User: The target is the biotin/lipoyl-binding protein from Desulfuromonas acetexigens.

Target sequence: MTGATLFRQVGAPMPGKIFKLLVNVGDEVKAGETLLSTEAMKMETNVKAKEDGVVKEVLFKEGDQVQQGDLLVLLG

Starting antibody Fv, numbered sequentially along each chain: VH: QVQLVQSGAEVKKPGSSVKVSCKASGYTSSSYNKHWVRQAPGQGLEWMGVINLKDGSTDYNQRFKGRVTITADESTSTAYMELSSLRSEDTAVYYCARQLQFLKVFAYWGQGTLVTVSS VL: DIVMTQTPLSLSVTPGQPASISCRSSRSALDDDGLYNLHWYLQKPGQSPQLLIYKASNPLIGVPDRFSGSGSGTDFTLKISRVEAEDVGVYYCSQFFDSQATFGQGTKLEIK

Here is the predicted structure of the unmutated complex.
Amino acid sequence: MTGATLFRQVGAPMPGKIFKLLVNVGDEVKAGETLLSTEAMKMETNVKAKEDGVVKEVLFKEGDQVQQGDLLVLLG
Amino acid sequence: QVQLVQSGAEVKKPGSSVKVSCKASGYTSSSYNKHWVRQAPGQGLEWMGVINLKDGSTDYNQRFKGRVTITADESTSTAYMELSSLRSEDTAVYYCARQLQFLKVFAYWGQGTLVTVSS
Amino acid sequence: DIVMTQTPLSLSVTPGQPASISCRSSRSALDDDGLYNLHWYLQKPGQSPQLLIYKASNPLIGVPDRFSGSGSGTDFTLKISRVEAEDVGVYYCSQFFDSQATFGQGTKLEIK
Repeated sequence: MTGATLFRQVGAPMPGKIFKLLVNVGDEVKAGETLLSTEAMKMETNVKAKEDGVVKEVLFKEGDQVQQGDLLVLLG
Repeated sequence: QVQLVQSGAEVKKPGSSVKVSCKASGYTSSSYNKHWVRQAPGQGLEWMGVINLKDGSTDYNQRFKGRVTITADESTSTAYMELSSLRSEDTAVYYCARQLQFLKVFAYWGQGTLVTVSS
Repeated sequence: DIVMTQTPLSLSVTPGQPASISCRSSRSALDDDGLYNLHWYLQKPGQSPQLLIYKASNPLIGVPDRFSGSGSGTDFTLKISRVEAEDVGVYYCSQFFDSQATFGQGTKLEIK
């Protein structure tokens, strides 16, 4: 692995609905920054970046249903 | 749950047309391109064309010689593929697929629509 | 026109044994980002295709680590280190170029 093209895949932790989408393609994000939140059974769960990066892909919008493990955001 | 939901199976006569729909749960800021790919029984995957839902632009596999028309309704997040002058060899499962913008790959596929062309 | 050639077209594997599928393209898959627009899909019986490997060597989230992709230029390989019953299906390589996709013929993987 060269490390120059390492992508970080941010997956859905559980089934739910995208509640807030806080990033757009091109945004620089820091480790710990919330990228989006999901809602299931009236409980909101924040989905955070584990490392610094630039948002390369955003796969869903607010209101979309997701399943556990769906790719939500790609950081590069 | 399937992100892309396609219209139901169809049985058609040679010479007629078919229009298959593909409804997304919306679109993302990073992915506007919806592709159509077909698979004849027992055969491989064949790319047909693409539409960009944001600006309506299209590109087509020239092997269909203009028989394919792809359209979209952005307000309903729905893409349509119409195949005209149907022949028996057009019998296939027709898939829509969502392209990722940066990765240029088909990450999500509809459930497929069987179109049977027979006299 | 891009031609994608897969070998073998059919593969029968004892559970627990490795499998390897080759994909050759008539055109380099290298894009101006320095990455290859060469992808691998699996179509399990009765299902739609699903993405396994993107950009030649990157497994999609959730894909078991027994799957790996490699290669460069025009020659690419998908490997399964230990085949399991759930791996049965048809594997397709695909190249994305100029807004279009081209698929290999498919490699049918069976358990013997």

All structures and binding outcomes here are computed estimates, and none has been measured.

What happens with light-chain L to N at position 35 and N to Y at position 58?

Reply: The pair is predicted to boost binding and becomes the working design. In CDR-L1, N35 keeps the leucine's contact with target F7 and hydrogen bonds to the target's T5 backbone, which neighbouring D33 now also engages. In CDR-L2, Y58 lies against target L6 and F7, where asparagine hardly reached. Either mutation could be responsible.

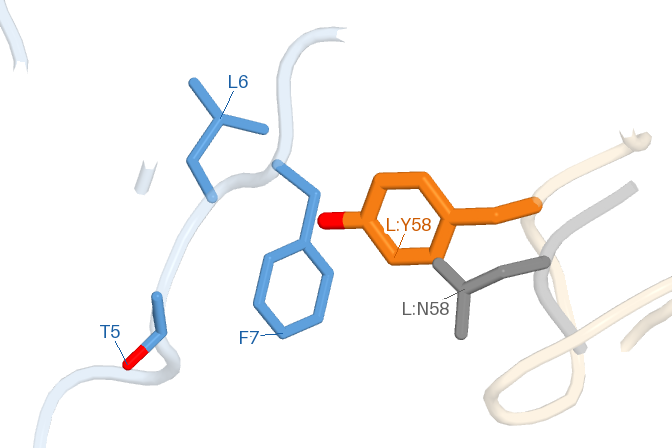
Light-chain N to Y at position 58 near target T5, L6 and F7, with the old side chain gray, the new orange and target residues blue. Each close-up shows one of several predicted models, with close polar atoms joined by dashes; the text counts only contacts that most of the models share.

User: Next, heavy-chain F to Y at position 102, with light-chain G to R at 34 and Y to M at 54?

Reply: This ranks worse. In CDR-H3, Y102 gains target L74 but gives up F7, and R34 finds no lasting partner. Framework residue M54 touches target F7 but loses the tyrosine's hydrogen bond and packing with Q9.

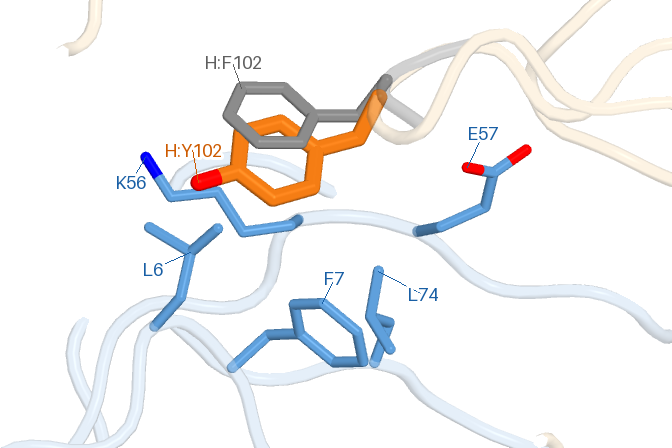
Heavy-chain F to Y at position 102 near target F7, K56, E57 and L74.

User: And heavy-chain S to T at position 29 with L to G at 103?

Reply: They rank far worse, and the complex cannot be modelled reliably. S29 had no stable contact, whereas L103 rested against target F7 and L74 and bonded to E57 through its backbone. Glycine removes that hydrophobic side chain and may loosen CDR-H3.

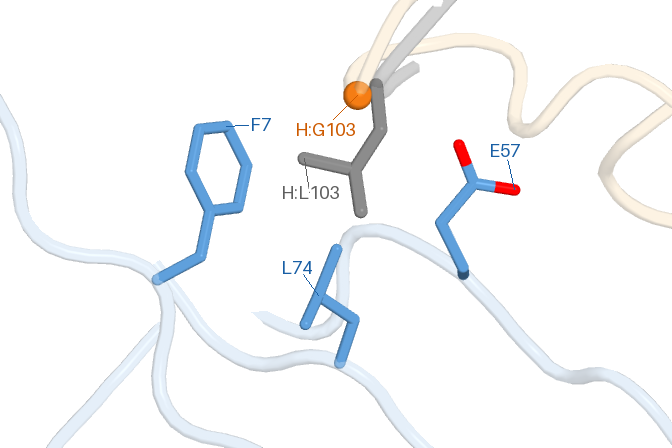
Heavy-chain L to G at position 103 near target F7, E57 and L74.

User: What about heavy-chain Q to I at position 101, with light-chain D to E at 33 and N to L at 35?

Reply: The combination is predicted to diminish binding. I101 keeps its backbone bond to target E57. L35 touches target L6 and F7, but its side chain cannot hydrogen bond, and the longer E33 also lets go of target T5, plausibly freeing that loop.

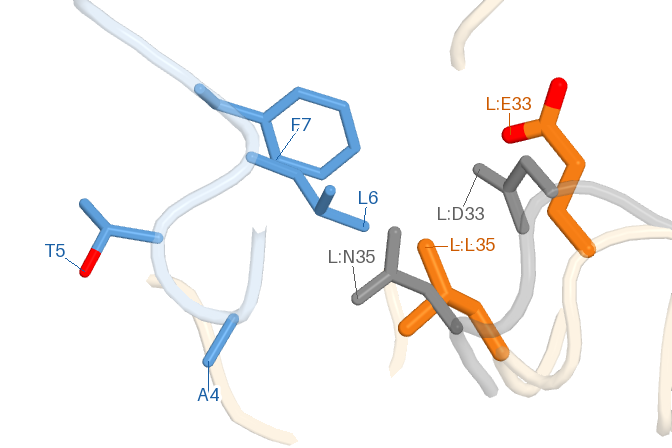
Light-chain N to L at position 35 and D to E at 33 near target T5, L6 and F7.

User: Heavy-chain S to F at position 29 and Q to I at 101?

Reply: These rank worse. F29 stays clear of the target, I101 again holds target E57, and heavy-chain Y27 gains target K61. The contacts don't explain the decline.

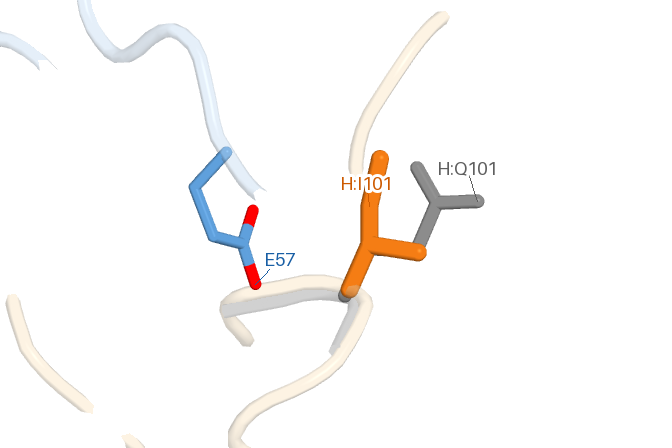
Heavy-chain Q to I at position 101 near target E57.

User: How about heavy-chain G to F at position 26 and S to D at 30, plus light-chain Y to R at 58?

Reply: Predicted binding diminishes sharply, and the pose becomes uncertain. Neither heavy-chain position had a steady partner. Y58 covered target L6 and F7, a greasy patch that probably suits a ring better than a charge.

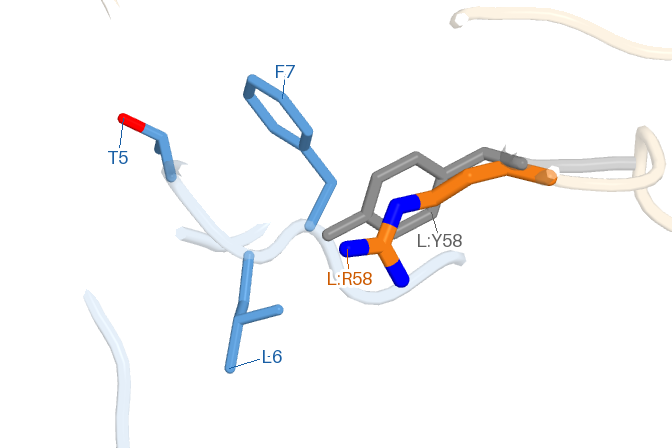
Light-chain Y to R at position 58 near target L6 and F7.

User: Heavy-chain Y to Q at position 27, with light-chain D to T at 33 and Y to L at 54?

Reply: This round ranks far worse. Q27 only grazes the target, as tyrosine did. L54 trades target Q9 for F7, while light-chain T33 and N35 both lose their hydrogen bonds to target T5.

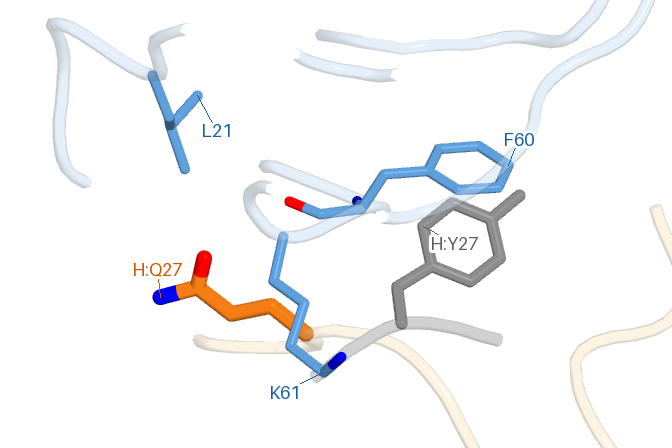
Heavy-chain Y to Q at position 27 near target F60 and K61, with the old binder overlaid on the new pose.

User: What of light-chain D to Y at position 33, Y to W at 58 and I to N at 61?

Reply: They rank far worse, with no dependable placement. Bulkier residues replace D33, which held target T5, and Y58, which covered target F7. Polar asparagine is also a doubtful substitute for I61 against hydrophobic target L71.

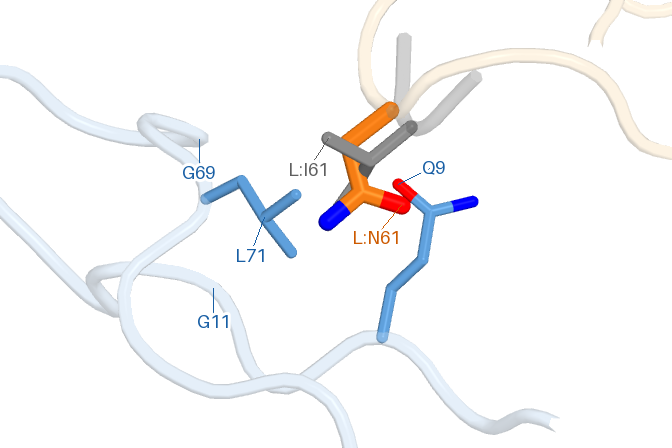
Light-chain I to N at position 61 near target Q9 and L71.

User: Light-chain D to Q at position 33, N to F at 35 and P to L at 59?

Reply: The set is predicted to diminish binding greatly. L59 preserves the backbone bond to target Q9. F35 leans on target T5 and F7, and Q33 just brushes T2, but neither bonds to T5. Packing alone seems a poor replacement there.

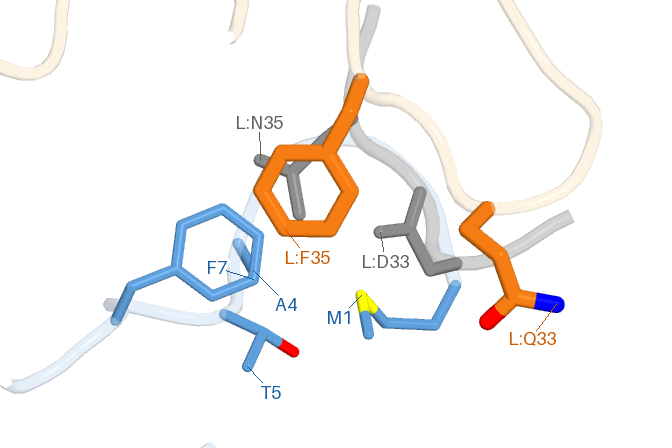
Light-chain N to F at position 35 and D to Q at 33 near target T5 and F7.

User: And light-chain D to F at position 33 with Y to T at 54?

Reply: The result ranks far worse. F33 loses target T5, and the small T54 touches target F7 instead of Q9. Light-chain N35 also releases target T5, and heavy-chain L103 releases E57, suggesting the disturbance spreads across both chains.

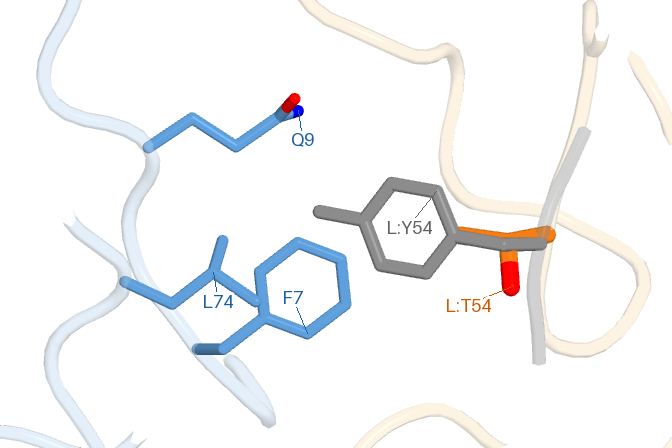
Light-chain Y to T at position 54 near target F7, Q9 and L74.

User: Heavy-chain F to Y at position 102 and Y to P at 108, with light-chain G to R at 34?

Reply: This ranks better, and all three mutations enter the working design. Y102 reaches target L74 while keeping F7 and K56. R34 lies along target G3 and A4, which glycine scarcely reached, and P108 gives up only a faint touch on target L71. The second round shared Y102 and R34, so either methionine at light-chain 54 hurt there, P108 helps here, or both.

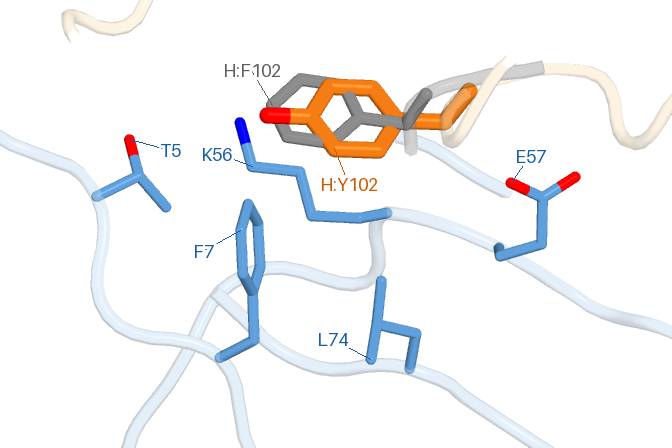
Heavy-chain F to Y at position 102 near target F7, K56, E57 and L74.

User: Light-chain R to I at position 34, Y to H at 54 and Y to F at 58?

Reply: Together they rank far worse and yield no trustworthy complex. The original residues contacted target G3, A4, F7 and Q9, so several supports change at once and none can be singled out.

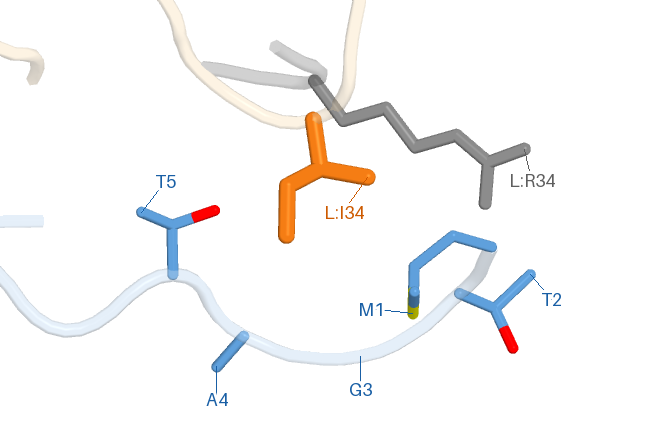
Light-chain R to I at position 34 near target G3 and A4.

User: What does heavy-chain T to N at position 28 do?

Reply: It ranks about the same and is not kept. N28, in CDR-H1, retains the backbone bond to target D64 and adds bonding and packing with K61. Extra contacts need not improve a prediction.

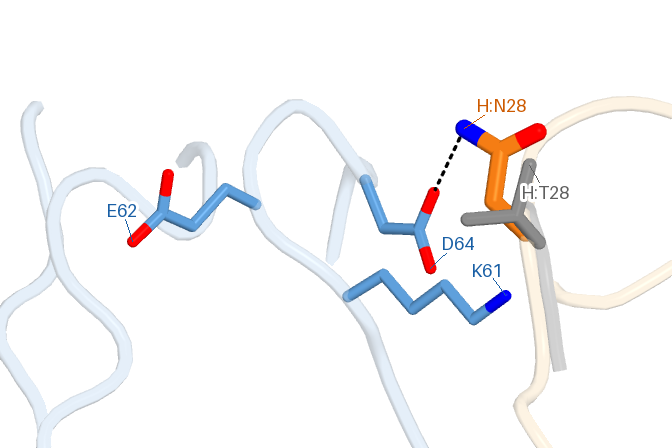
Heavy-chain T to N at position 28 near target K61 and D64.

User: Heavy-chain Y to S at position 32 and Y to R at 102, with light-chain R to G at 34?

Reply: Predicted binding is much diminished, and the model finds no reliable fit. Y32 had no stable contact, but glycine removes the side chain lying along target G3 and A4. R102 replaces a ring nestled against target F7 and L74, and its charge might repel K56.

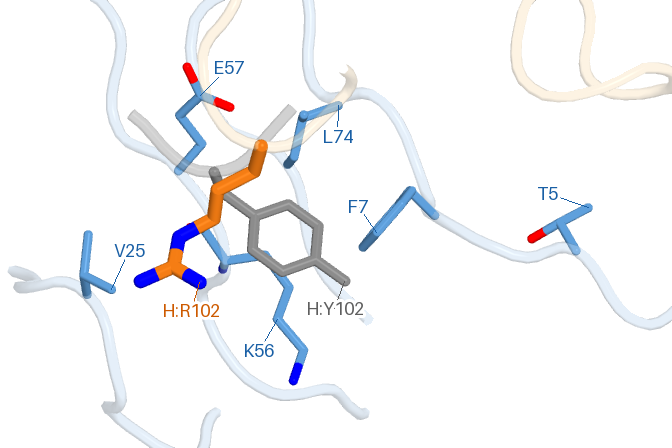
Heavy-chain Y to R at position 102 near target F7, K56 and L74.

User: How about heavy-chain S to T at position 30, with light-chain Y to Q at 54 and L to S at 60?

Reply: These rank far worse, leaving the pose unresolved. S30 bonded to the target's V58 backbone, Y54 sat against target F7 and Q9, and L60 was marginal. Losing the ring is a plausible but unproven cause.

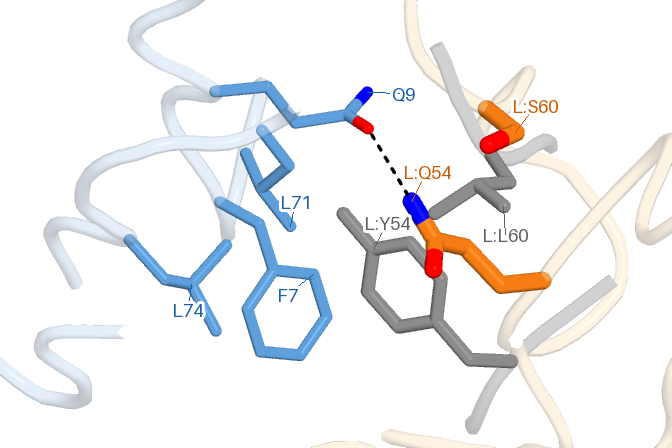
Light-chain Y to Q at position 54 and L to S at 60 near target F7, Q9 and L71.

User: Heavy-chain Y to F at position 102, with light-chain D to T at 33 and Y to F at 58?

Reply: This ranks worse. T33 still bonds to the target's T5 backbone, and F58 still meets target F7. F102 shifts its packing from target L74 to E57, and CDR-H1 loses contacts with target V58 and D64, which may account for the decline.

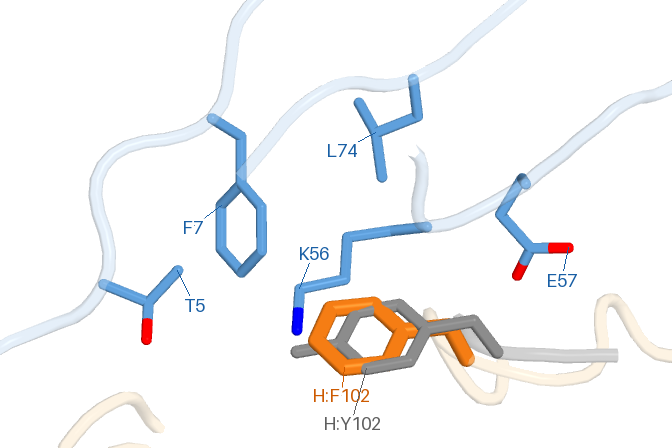
Heavy-chain Y to F at position 102 near target F7, E57 and L74.

User: And light-chain N to E at position 35?

Reply: That mutation is predicted to diminish binding. E35 bonds to target T5 but loses its backbone and the F7 contact, while light-chain D33 also lets go of T5. Asparagine's amide can donate a hydrogen bond to a backbone carbonyl, which charged glutamate cannot, and this may be the difference.

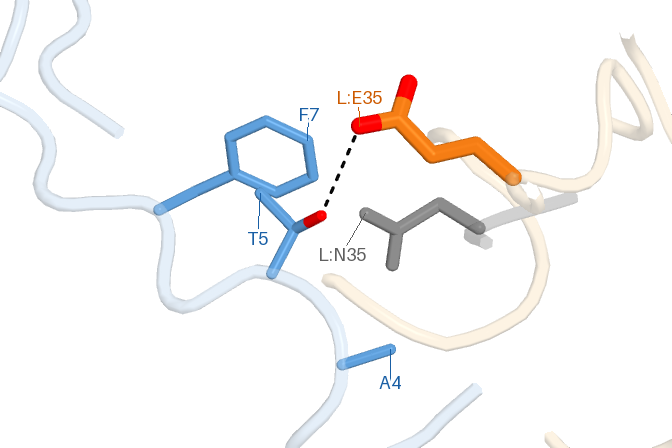
Light-chain N to E at position 35 near target T5 and F7.

User: What about light-chain Y to F at position 54?

Reply: It ranks better and joins the working design. F54 loses the hydrogen bond to target Q9 and the F7 contact, but stays against Q9 and reaches L74. Light-chain Y58 gains a bond to the target's F7 backbone. The ring apparently matters more than the hydroxyl.

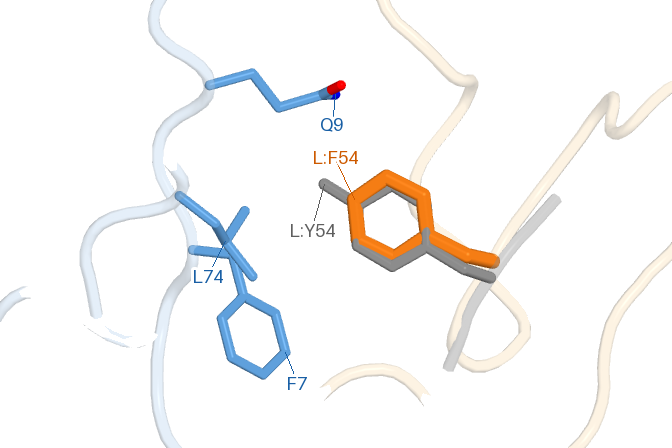
Light-chain Y to F at position 54 near target F7, Q9 and L74.

User: Which design comes out best?

Reply: That one, which ranks far better than the start and has a confidently predicted interface. It carries heavy-chain Y102 and P108, and light-chain R34, N35, F54 and Y58.

Final sequence: VH: QVQLVQSGAEVKKPGSSVKVSCKASGYTSSSYNKHWVRQAPGQGLEWMGVINLKDGSTDYNQRFKGRVTITADESTSTAYMELSSLRSEDTAVYYCARQLQYLKVFAPWGQGTLVTVSS VL: DIVMTQTPLSLSVTPGQPASISCRSSRSALDDDRNYNLHWYLQKPGQSPQLLIFKASYPLIGVPDRFSGSGSGTDFTLKISRVEAEDVGVYYCSQFFDSQATFGQGTKLEIK

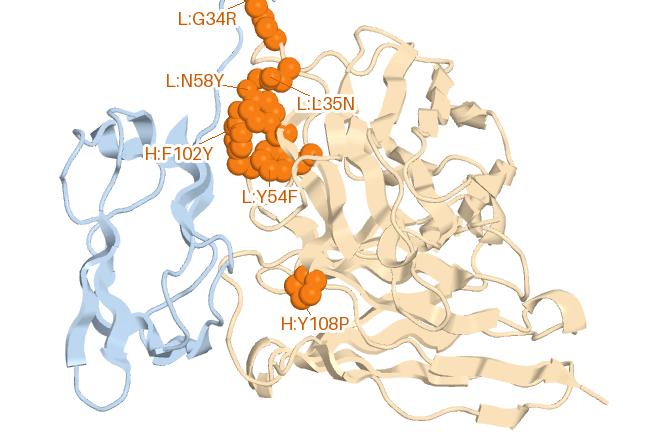
The final complex, with the target pale blue, the binder pale orange and side chains differing from the start as orange spheres.

User: So what does this target want from a binder?

Reply: The predictions favor aromatic rings around target F7, Q9 and L74: phenylalanine at light-chain 54, and tyrosine at light-chain 58 and heavy-chain 102. Heavy-chain L103 and light-chain I61 add hydrophobic contact with target L74 and L71. They also favor short polar residues, light-chain D33 and N35, holding the target's T5 backbone, with R34 alongside. The backbones of heavy-chain 101 to 103 bond to target E57, and those of light-chain 59 and 61 to Q9.

They disfavor glutamate at light-chain 35. Less certainly, since these came with other mutations, they disfavor replacing light-chain D33, large hydrophobic residues at light-chain 35, nonaromatic residues at light-chain 54, arginine at light-chain 58 or heavy-chain 102, and glycine at heavy-chain 103.